How does a small protein hold on to a surface where greasy side chains lie among charged ones and exposed backbone? It has to cover the hydrocarbon without stranding the polar groups that it takes away from water. That was the problem posed by this site on a DUF4214 domain-containing protein from Acidisoma silvae.

The target had this sequence: MNFNAAQKLVGALYGNILHRDADQDGFNYNVHGLTNNLVSVKEIMYEFFTSEEFFKKFVVNQTPNELSRNLLACFFGASDVVSADLLRVRDNMIKAGLPGVVTALMEDPRFFDRHGSHGVPRYEEKVQILIGA

We began from this 76-residue minibinder: SLEDVIEQLEEQIYWLAGIGQVFHLDLSWLEDFAKAHGLSEEEYKELAKVFKKLKKEIMSSPEYKEKMKRLAKYRR

Folding the sequences together gives this model.
Amino acid sequence: MNFNAAQKLVGALYGNILHRDADQDGFNYNVHGLTNNLVSVKEIMYEFFTSEEFFKKFVVNQTPNELSRNLLACFFGASDVVSADLLRVRDNMIKAGLPGVVTALMEDPRFFDRHGSHGVPRYEEKVQILIGA
Amino acid sequence: SLEDVIEQLEEQIYWLAGIGQVFHLDLSWLEDFAKAHGLSEEEYKELAKVFKKLKKEIMSSPEYKEKMKRLAKYRR
Repeated sequence: MNFNAAQKLVGALYGNILHRDADQDGFNYNVHGLTNNLVSVKEIMYEFFTSEEFFKKFVVNQTPNELSRNLLACFFGASDVVSADLLRVRDNMIKAGLPGVVTALMEDPRFFDRHGSHGVPRYEEKVQILIGA
Repeated sequence: SLEDVIEQLEEQIYWLAGIGQVFHLDLSWLEDFAKAHGLSEEEYKELAKVFKKLKKEIMSSPEYKEKMKRLAKYRR
């Protein structure tokens, strides 16, 4: 990945997933990883969603239903989530954990259709899903 | 009551363990959890004993260790 694209992507990882500006060390580390092909876009996005910081900000106080709704809305958009998705994500969290859920959401065609190969989804809390769970 | 808060804590710890994230759970969070429930300092001390014991028991269990091995395949 070229240097300018990597800088933009890393900025979005911190802003959209962690809701803060990147610190200098974190920015440089992740830009280096992307420009030198040490990490893929999916791998680095996975690391952000499973990080201690994401956990403390957005996971630790959530119920299973709340976390599932927020992740689905994040990856697919609130208007494109159906009740079967919610049941599937809740079940997958038990079987495969948060790591398995994040991986499966990134591999779903709806994620690529919405965000492309290098788009970083924005995680928000208190998302209303248009279809009742 | 303290008993109700302990039950809620235990449920949250088991849920976070189930999704492979309990290792991120710490005393900083527990202080905030206790404050949100209006616990006294003495009640917090009892809650902290439960927290430390349960987290240690879960993370040292064969079941948890096996789960974390399976989850490692998704690349953390």

All the structures were computer models, and every gain or loss in binding was predicted from them rather than measured.

The binder's first helix and the loop after it lay against the target's Phe55, Val60, Met93 and Leu98, while its fourth helix reached Tyr46 and the stretch from Ile94 to Thr103. Every mutation was made in the binder, and each variant was built on the running best and compared with it.

The first variant combined p.His24Asn and p.Arg75Lys. In the loop, His24 had hydrogen-bonded to the backbone of the target's Thr50 and rested against Glu52 and Phe55; in the fourth helix, Arg75 had leaned on the target's Tyr46. The result was a predicted loss. No reliable binding pose emerged, so although both replacements were smaller, neither could be singled out.

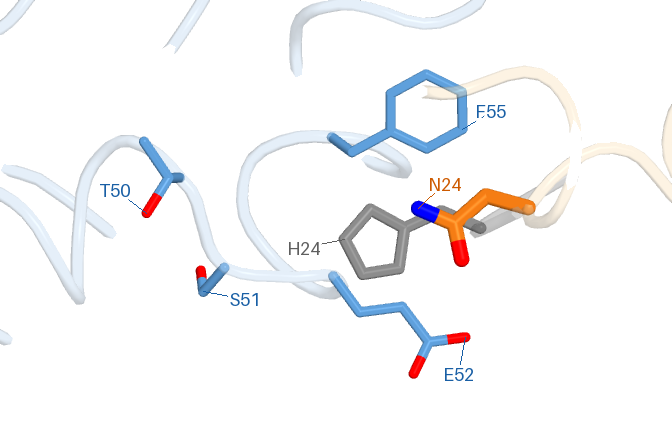
The p.His24Asn site is shown with Thr50, Ser51, Glu52 and Phe55, with the old side chain gray, the new one orange and target residues blue. In every panel, a dashed line is a polar contact in that particular model; a bond that most other predictions lack is treated as absent in the text.

Next, p.Gln21Asn shortened a loop residue that had touched the target's Phe55 and Leu98. This too brought a predicted loss, with the binder's placement uncertain. The amide was retained, so the missing methylene probably mattered for reaching those hydrophobic partners.

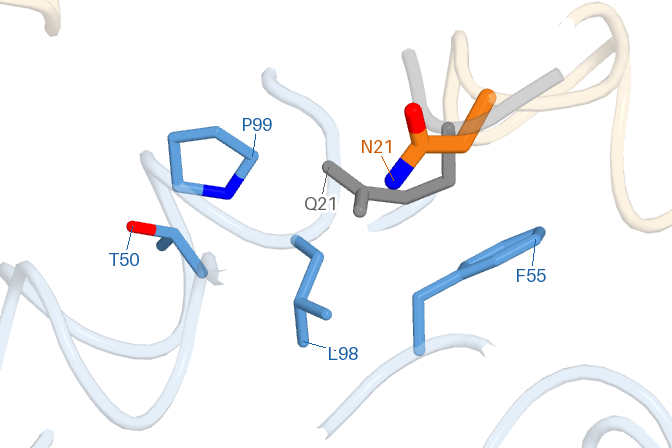
Here p.Gln21Asn appears with the target's Thr50, Phe55, Leu98 and Pro99.

In the fourth helix, p.Tyr74Lys replaced a ring that had covered the target's Ala96, Pro99, Gly100 and Thr103. The predicted loss was large, and the model found no convincing pose. Small residues and proline offer a shallow surface that suits a flat ring, and a flexible, charged lysine was presumably a poor substitute.

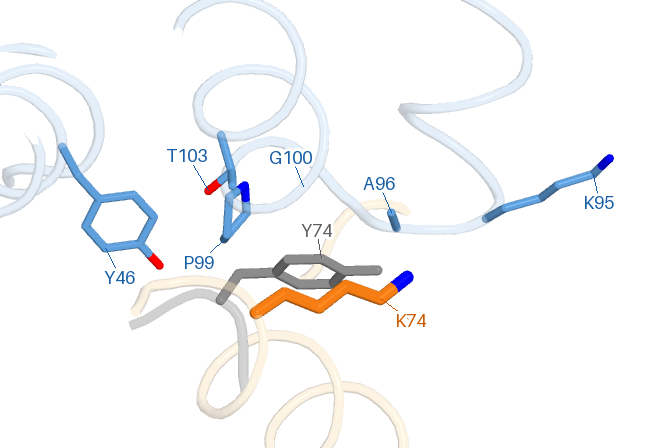
The p.Tyr74Lys variant is laid onto the earlier pose, near the target's Ala96, Pro99, Gly100 and Thr103.

Then came p.Gln12His, p.Gln21Met and p.Lys67Trp together. Gln12, in the first helix, had hydrogen-bonded to the backbone of the target's Val60, and Lys67, in the fourth, to that of Ile94; Gln21 had lain against Phe55 and Leu98. A large predicted gain made this the running best. His12 kept the Val60 bond, Met21 added Thr50 to its partners, and Trp67 traded the Ile94 bond for packing against Lys95 and Ala96. Elsewhere, the binder's His24 lost its bond to Thr50, and its Leu71 lost touch with Gly97. Added hydrophobic contact may have outweighed these costs, but the credit belonged to the set.

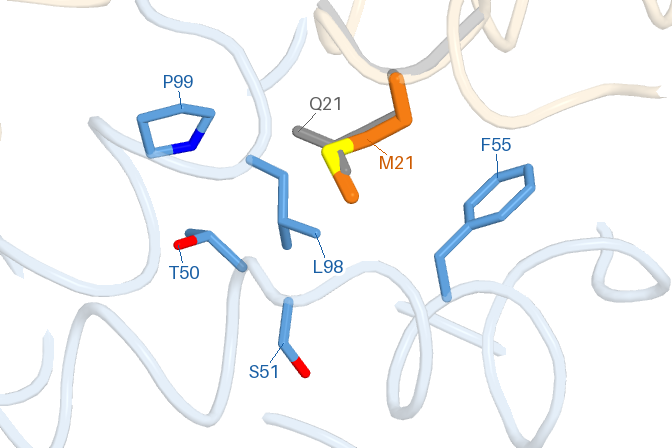
This view shows p.Gln21Met among the target's Thr50, Phe55 and Leu98.

With p.His12Ser, a small hydroxyl replaced the ring that had bonded to the target's Val60 backbone. A large predicted loss followed, without a dependable pose. Serine can form hydrogen bonds, but it was probably too short to span a gap that glutamine and histidine had both crossed.

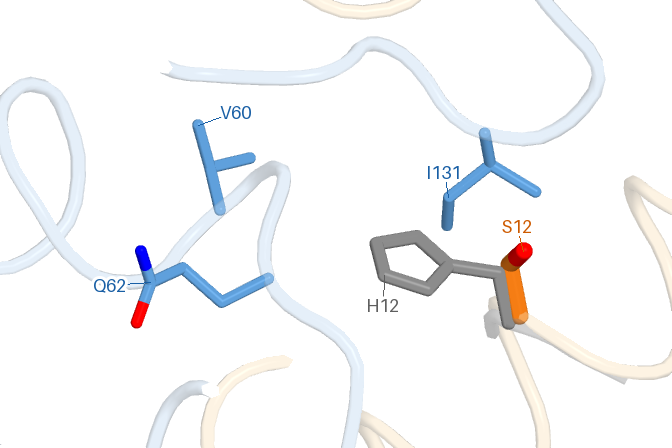
The p.His12Ser variant is overlaid on the earlier pose, beside the target's Val60 and Gln62.

At the same position, p.His12Arg put a longer, charged side chain in place of that Val60 partner. It gave a predicted gain and became the running best. Arg12 bonded to the backbones of the target's Val60 and Asn61 and also lay along Asn61, while the binder's His24 recovered its Thr50 bond and touched Ser51. Arginine's reach and its fan of hydrogen-bond donors likely suited the exposed carbonyls of this target loop.

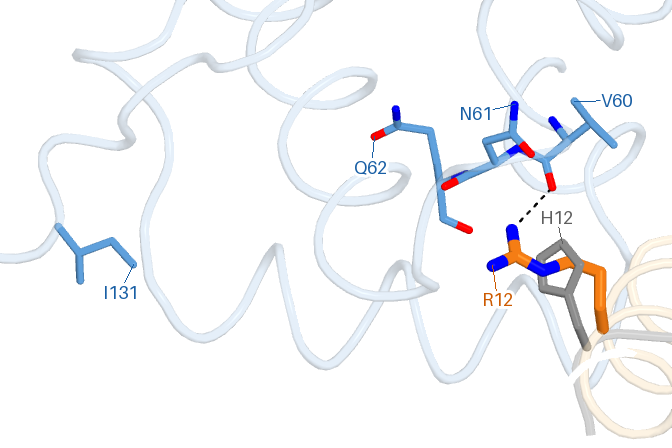
The target's Val60, Asn61 and Gln62 are drawn around p.His12Arg.

The following variant paired p.Trp15Met with p.Met21Ile. Trp15, in the first helix, had rested on the target's Pro64 and Met93, and Met21 on Thr50, Phe55 and Leu98. Predicted binding suffered a large loss, and no pose could be trusted. Removing a ring at one site or introducing a branch at the other might have been responsible.

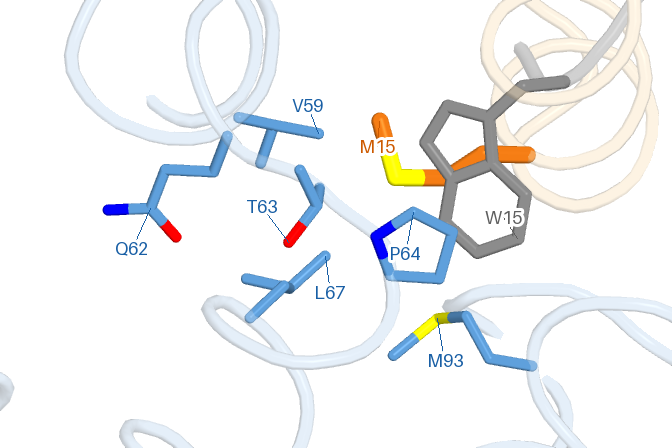
Here p.Trp15Met is seen with the target's Pro64, Leu67 and Met93.

Another carried p.Trp15Tyr, p.Ile19Phe and p.Arg75Phe. Trp15 had touched the target's Pro64 and Met93. Ile19, also in the first helix, had fitted against Met93 and Gly97, with a backbone-to-backbone hydrogen bond to Leu98, and Arg75 had met Tyr46 and formed a salt bridge with Glu47. The outcome was a large predicted loss, again with no settled pose. Phe75 could not supply a salt bridge, and Phe19 may have been too bulky, but the causes could not be separated.

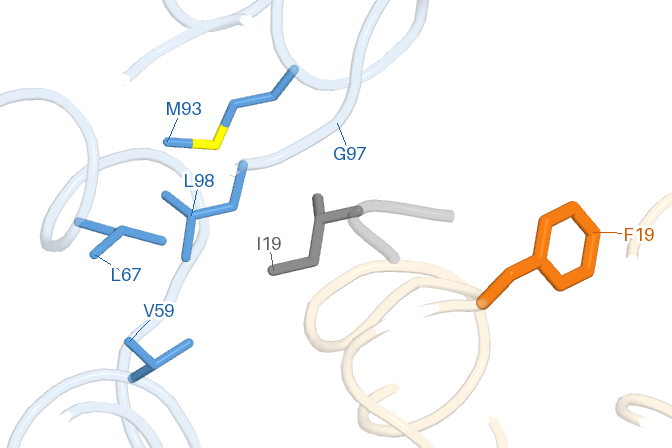
The p.Ile19Phe site, laid onto the earlier pose, is shown with the target's Met93, Gly97 and Leu98.

We then had p.Trp15Phe with p.His24Tyr. Trp15 still lay on the target's Pro64 and Met93, and His24 bonded to the Thr50 backbone while touching Ser51, Glu52 and Phe55. The pair produced a predicted gain and was carried forward as the running best. Phe15 kept only Pro64, whereas Tyr24 preserved the histidine's contacts and added a bond to the Glu52 backbone. The binder's Arg12 also picked up the backbone of Gln62. A longer ring with a polar tip plausibly suited position 24, though that mutation was not tested alone.

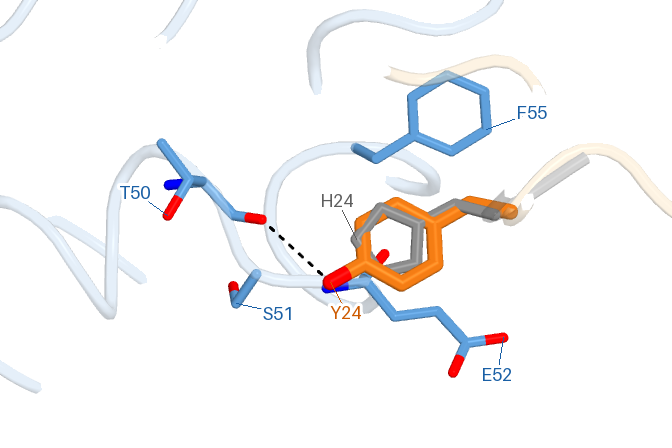
This close-up places p.His24Tyr beside the target's Thr50, Ser51, Glu52 and Phe55.

On that background, p.Met21Leu exchanged one hydrophobic residue for another where methionine had reached the target's Thr50, Phe55 and Leu98. The model predicted a large loss. Leu21 held Phe55 and Leu98 but no longer met Thr50. Greasiness alone was evidently insufficient; the site seemed to prefer a long, unbranched chain, which also fitted the earlier preference for glutamine over asparagine.

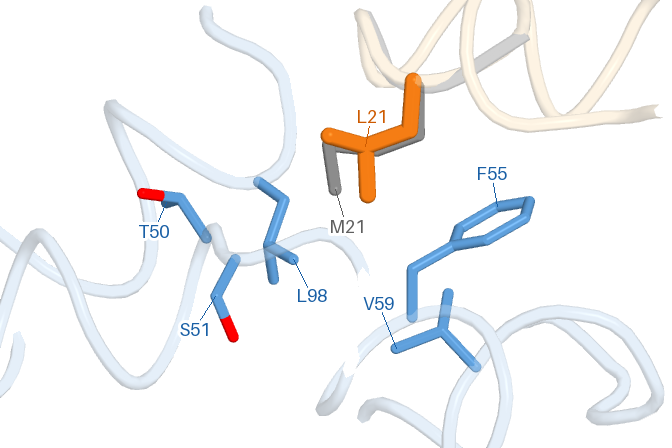
The target's Thr50, Phe55 and Leu98 surround p.Met21Leu.

Three conservative mutations followed: p.Ile19Val, p.Asp26Glu and p.Tyr74Phe. Ile19 had contacted the target's Met93, Gly97 and Leu98. Asp26, in the loop, had paired with Lys56 while sitting near the like charge of Glu52, and Tyr74 had spread over Tyr46, Ala96, Pro99, Gly100 and Thr103. Together they caused a large predicted loss. Val19 lost Gly97, Glu26 kept the same charged neighbours, and Phe74 retained only Tyr46. The binder's Phe15 and Leu16 gained Met93 and Val60, respectively, without making up the difference. Tyrosine's hydroxyl may have helped seat its ring, but its share was unclear.

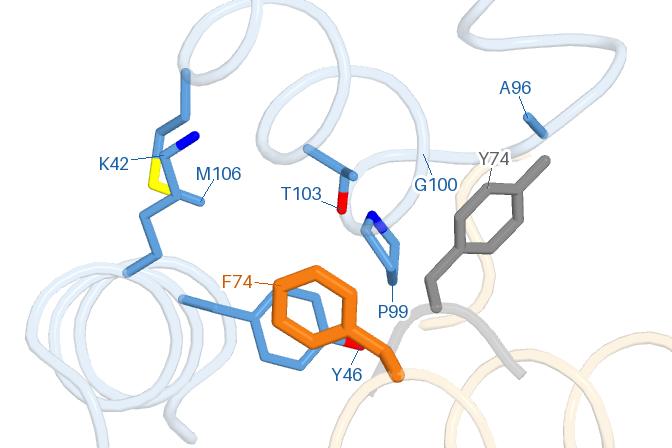
Here p.Tyr74Phe is drawn with the target's Tyr46, Ala96, Pro99, Gly100 and Thr103.

Taken alone, p.Ile19Val removed a single methylene from the residue lying against the target's Met93 and Gly97. That was enough for a large predicted loss. Val19 kept Met93 and the backbone bond to Leu98 but fell short of Gly97. Glycine lets a neighbour approach closely, and the smaller side chain probably left a gap there. This mutation could therefore have accounted for the previous result by itself.

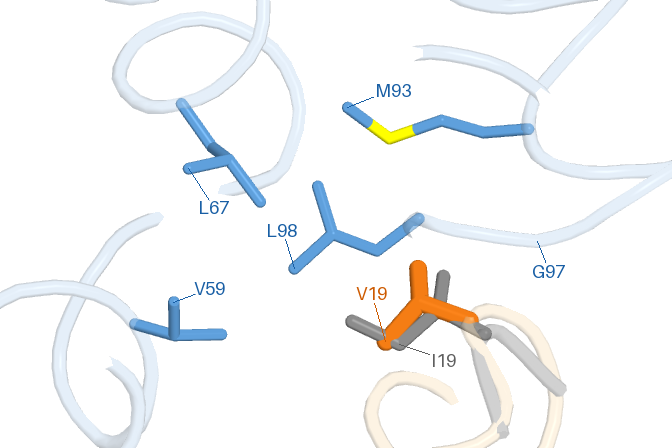
This view shows p.Ile19Val near the target's Met93, Gly97 and Leu98.

At the binder's C-terminus, p.Arg76Glu reversed the charge of a residue that had only grazed the target's Glu43. Predicted binding was essentially unchanged, and the running best stayed. Glu76 made no lasting contact with the target, as might be expected of a position mostly facing water.

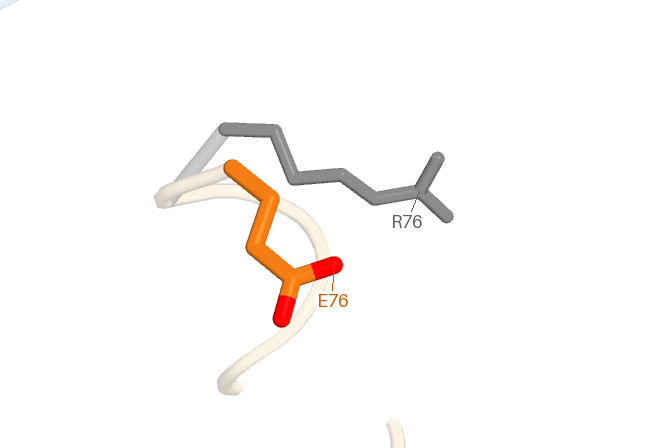
The p.Arg76Glu site is shown with no target residue close enough to draw.

Next were p.Leu16Met, p.Met21Tyr and p.Leu71Tyr. Leu16, in the first helix, had touched the target's Phe55; Met21 had met Thr50, Phe55 and Leu98; and Leu71, in the fourth helix, had covered Ala96 and Pro99. They came out as a large predicted loss, with no credible pose. The tyrosines may have crowded spaces fitted to slimmer residues, though no single mutation could be blamed.

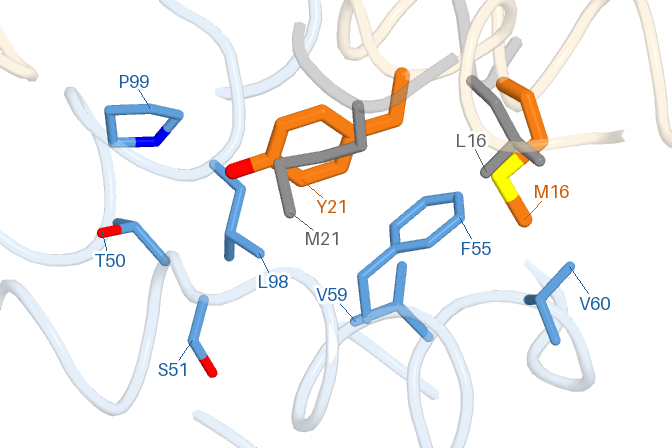
Both p.Met21Tyr and p.Leu16Met appear with the target's Thr50, Phe55, Val60 and Leu98.

In another pairing, p.Phe15Trp restored the original residue where phenylalanine had touched the target's Pro64, and p.Ile19Met altered the partner of Met93 and Gly97. The predicted loss was large. Trp15 regained Met93, but Met19, while keeping its backbone bond to Leu98, left Met93 and Gly97 for the target's Leu67. As with valine, losing isoleucine's particular fit was a plausible cause.

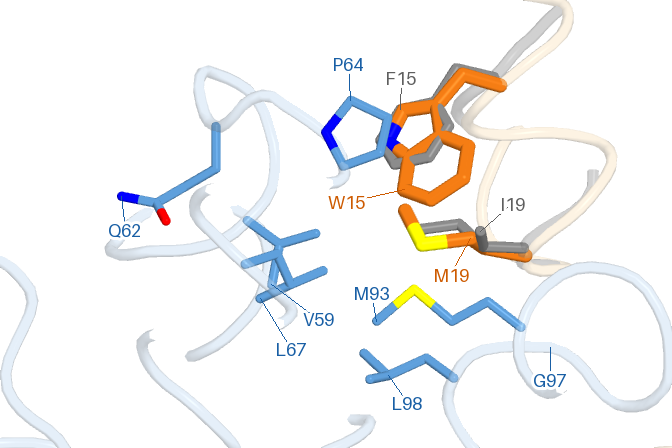
The target's Pro64, Leu67, Met93 and Gly97 are drawn around p.Ile19Met and p.Phe15Trp.

Then p.Phe15Trp was combined with p.Arg75Lys. Phe15 had lain on the target's Pro64, and Arg75 had engaged Tyr46 and Glu47. This time the prediction stayed about level, leaving the running best in place. Trp15 touched Pro64 and Met93, and Lys75 preserved both the Tyr46 contact and the salt bridge. Unless their effects cancelled, both were tolerated, which pointed to p.Ile19Met in the preceding loss and, more tentatively, to p.His24Asn in the first.

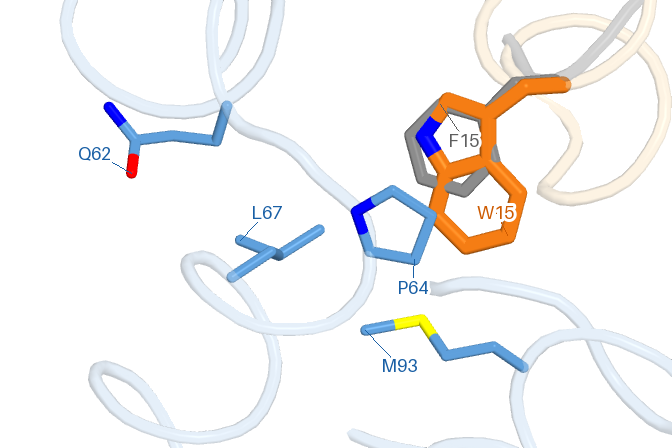
Here p.Phe15Trp sits beside the target's Gln62, Pro64, Leu67 and Met93.

With p.Phe15Leu and p.Tyr74Trp, the ring on the target's Pro64 became aliphatic, and the ring over Tyr46, Ala96, Pro99, Gly100 and Thr103 grew. A large loss was predicted, and the binder had no well-defined pose. Leucine may have offered proline too little flat surface, or tryptophan may have overfilled its site.

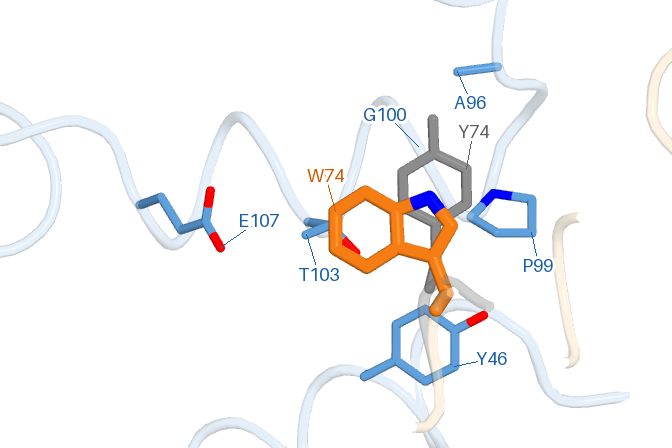
The p.Tyr74Trp site is overlaid on the earlier pose, with the target's Tyr46, Ala96, Pro99, Gly100 and Thr103.

The best design overall was thus the one that introduced p.Trp15Phe and p.His24Tyr, and it also carried p.Gln12Arg, p.Gln21Met and p.Lys67Trp relative to the start. It showed a large predicted gain over the starting design, with a confidently modelled interface.

Its sequence was: SLEDVIEQLEERIYFLAGIGMVFYLDLSWLEDFAKAHGLSEEEYKELAKVFKKLKKEIMSSPEYKEWMKRLAKYRR

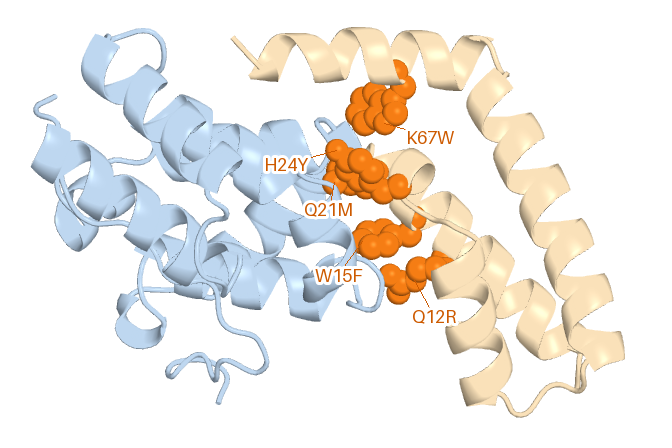
The whole final complex has the target in pale blue, the binder in pale orange and the side chains that differ from the start as orange spheres.

So what did this target want? The predictions favored a long hydrogen-bond donor at binder position 12, best of all arginine, facing the target backbone from Val60 to Gln62. They favored isoleucine at 19 against Met93 and Gly97, and unbranched methionine at 21 across Thr50, Phe55 and Leu98. Tyrosine at 74 covered the shallow patch around Pro99, and every variant that replaced it was a predicted loss.

With less certainty, because these mutations came in groups, they favored phenylalanine or tryptophan at 15 over the target's Pro64, tyrosine at 24 beside the Thr50 to Glu52 backbone, tryptophan at 67 against Lys95 and Ala96, and a positive residue at 75 near Glu47. Charge at 76 mattered little. What they argued against was shortening the side chains at 12, 19 or 21, putting lysine at 74, and assuming that one hydrophobic residue could stand in for another.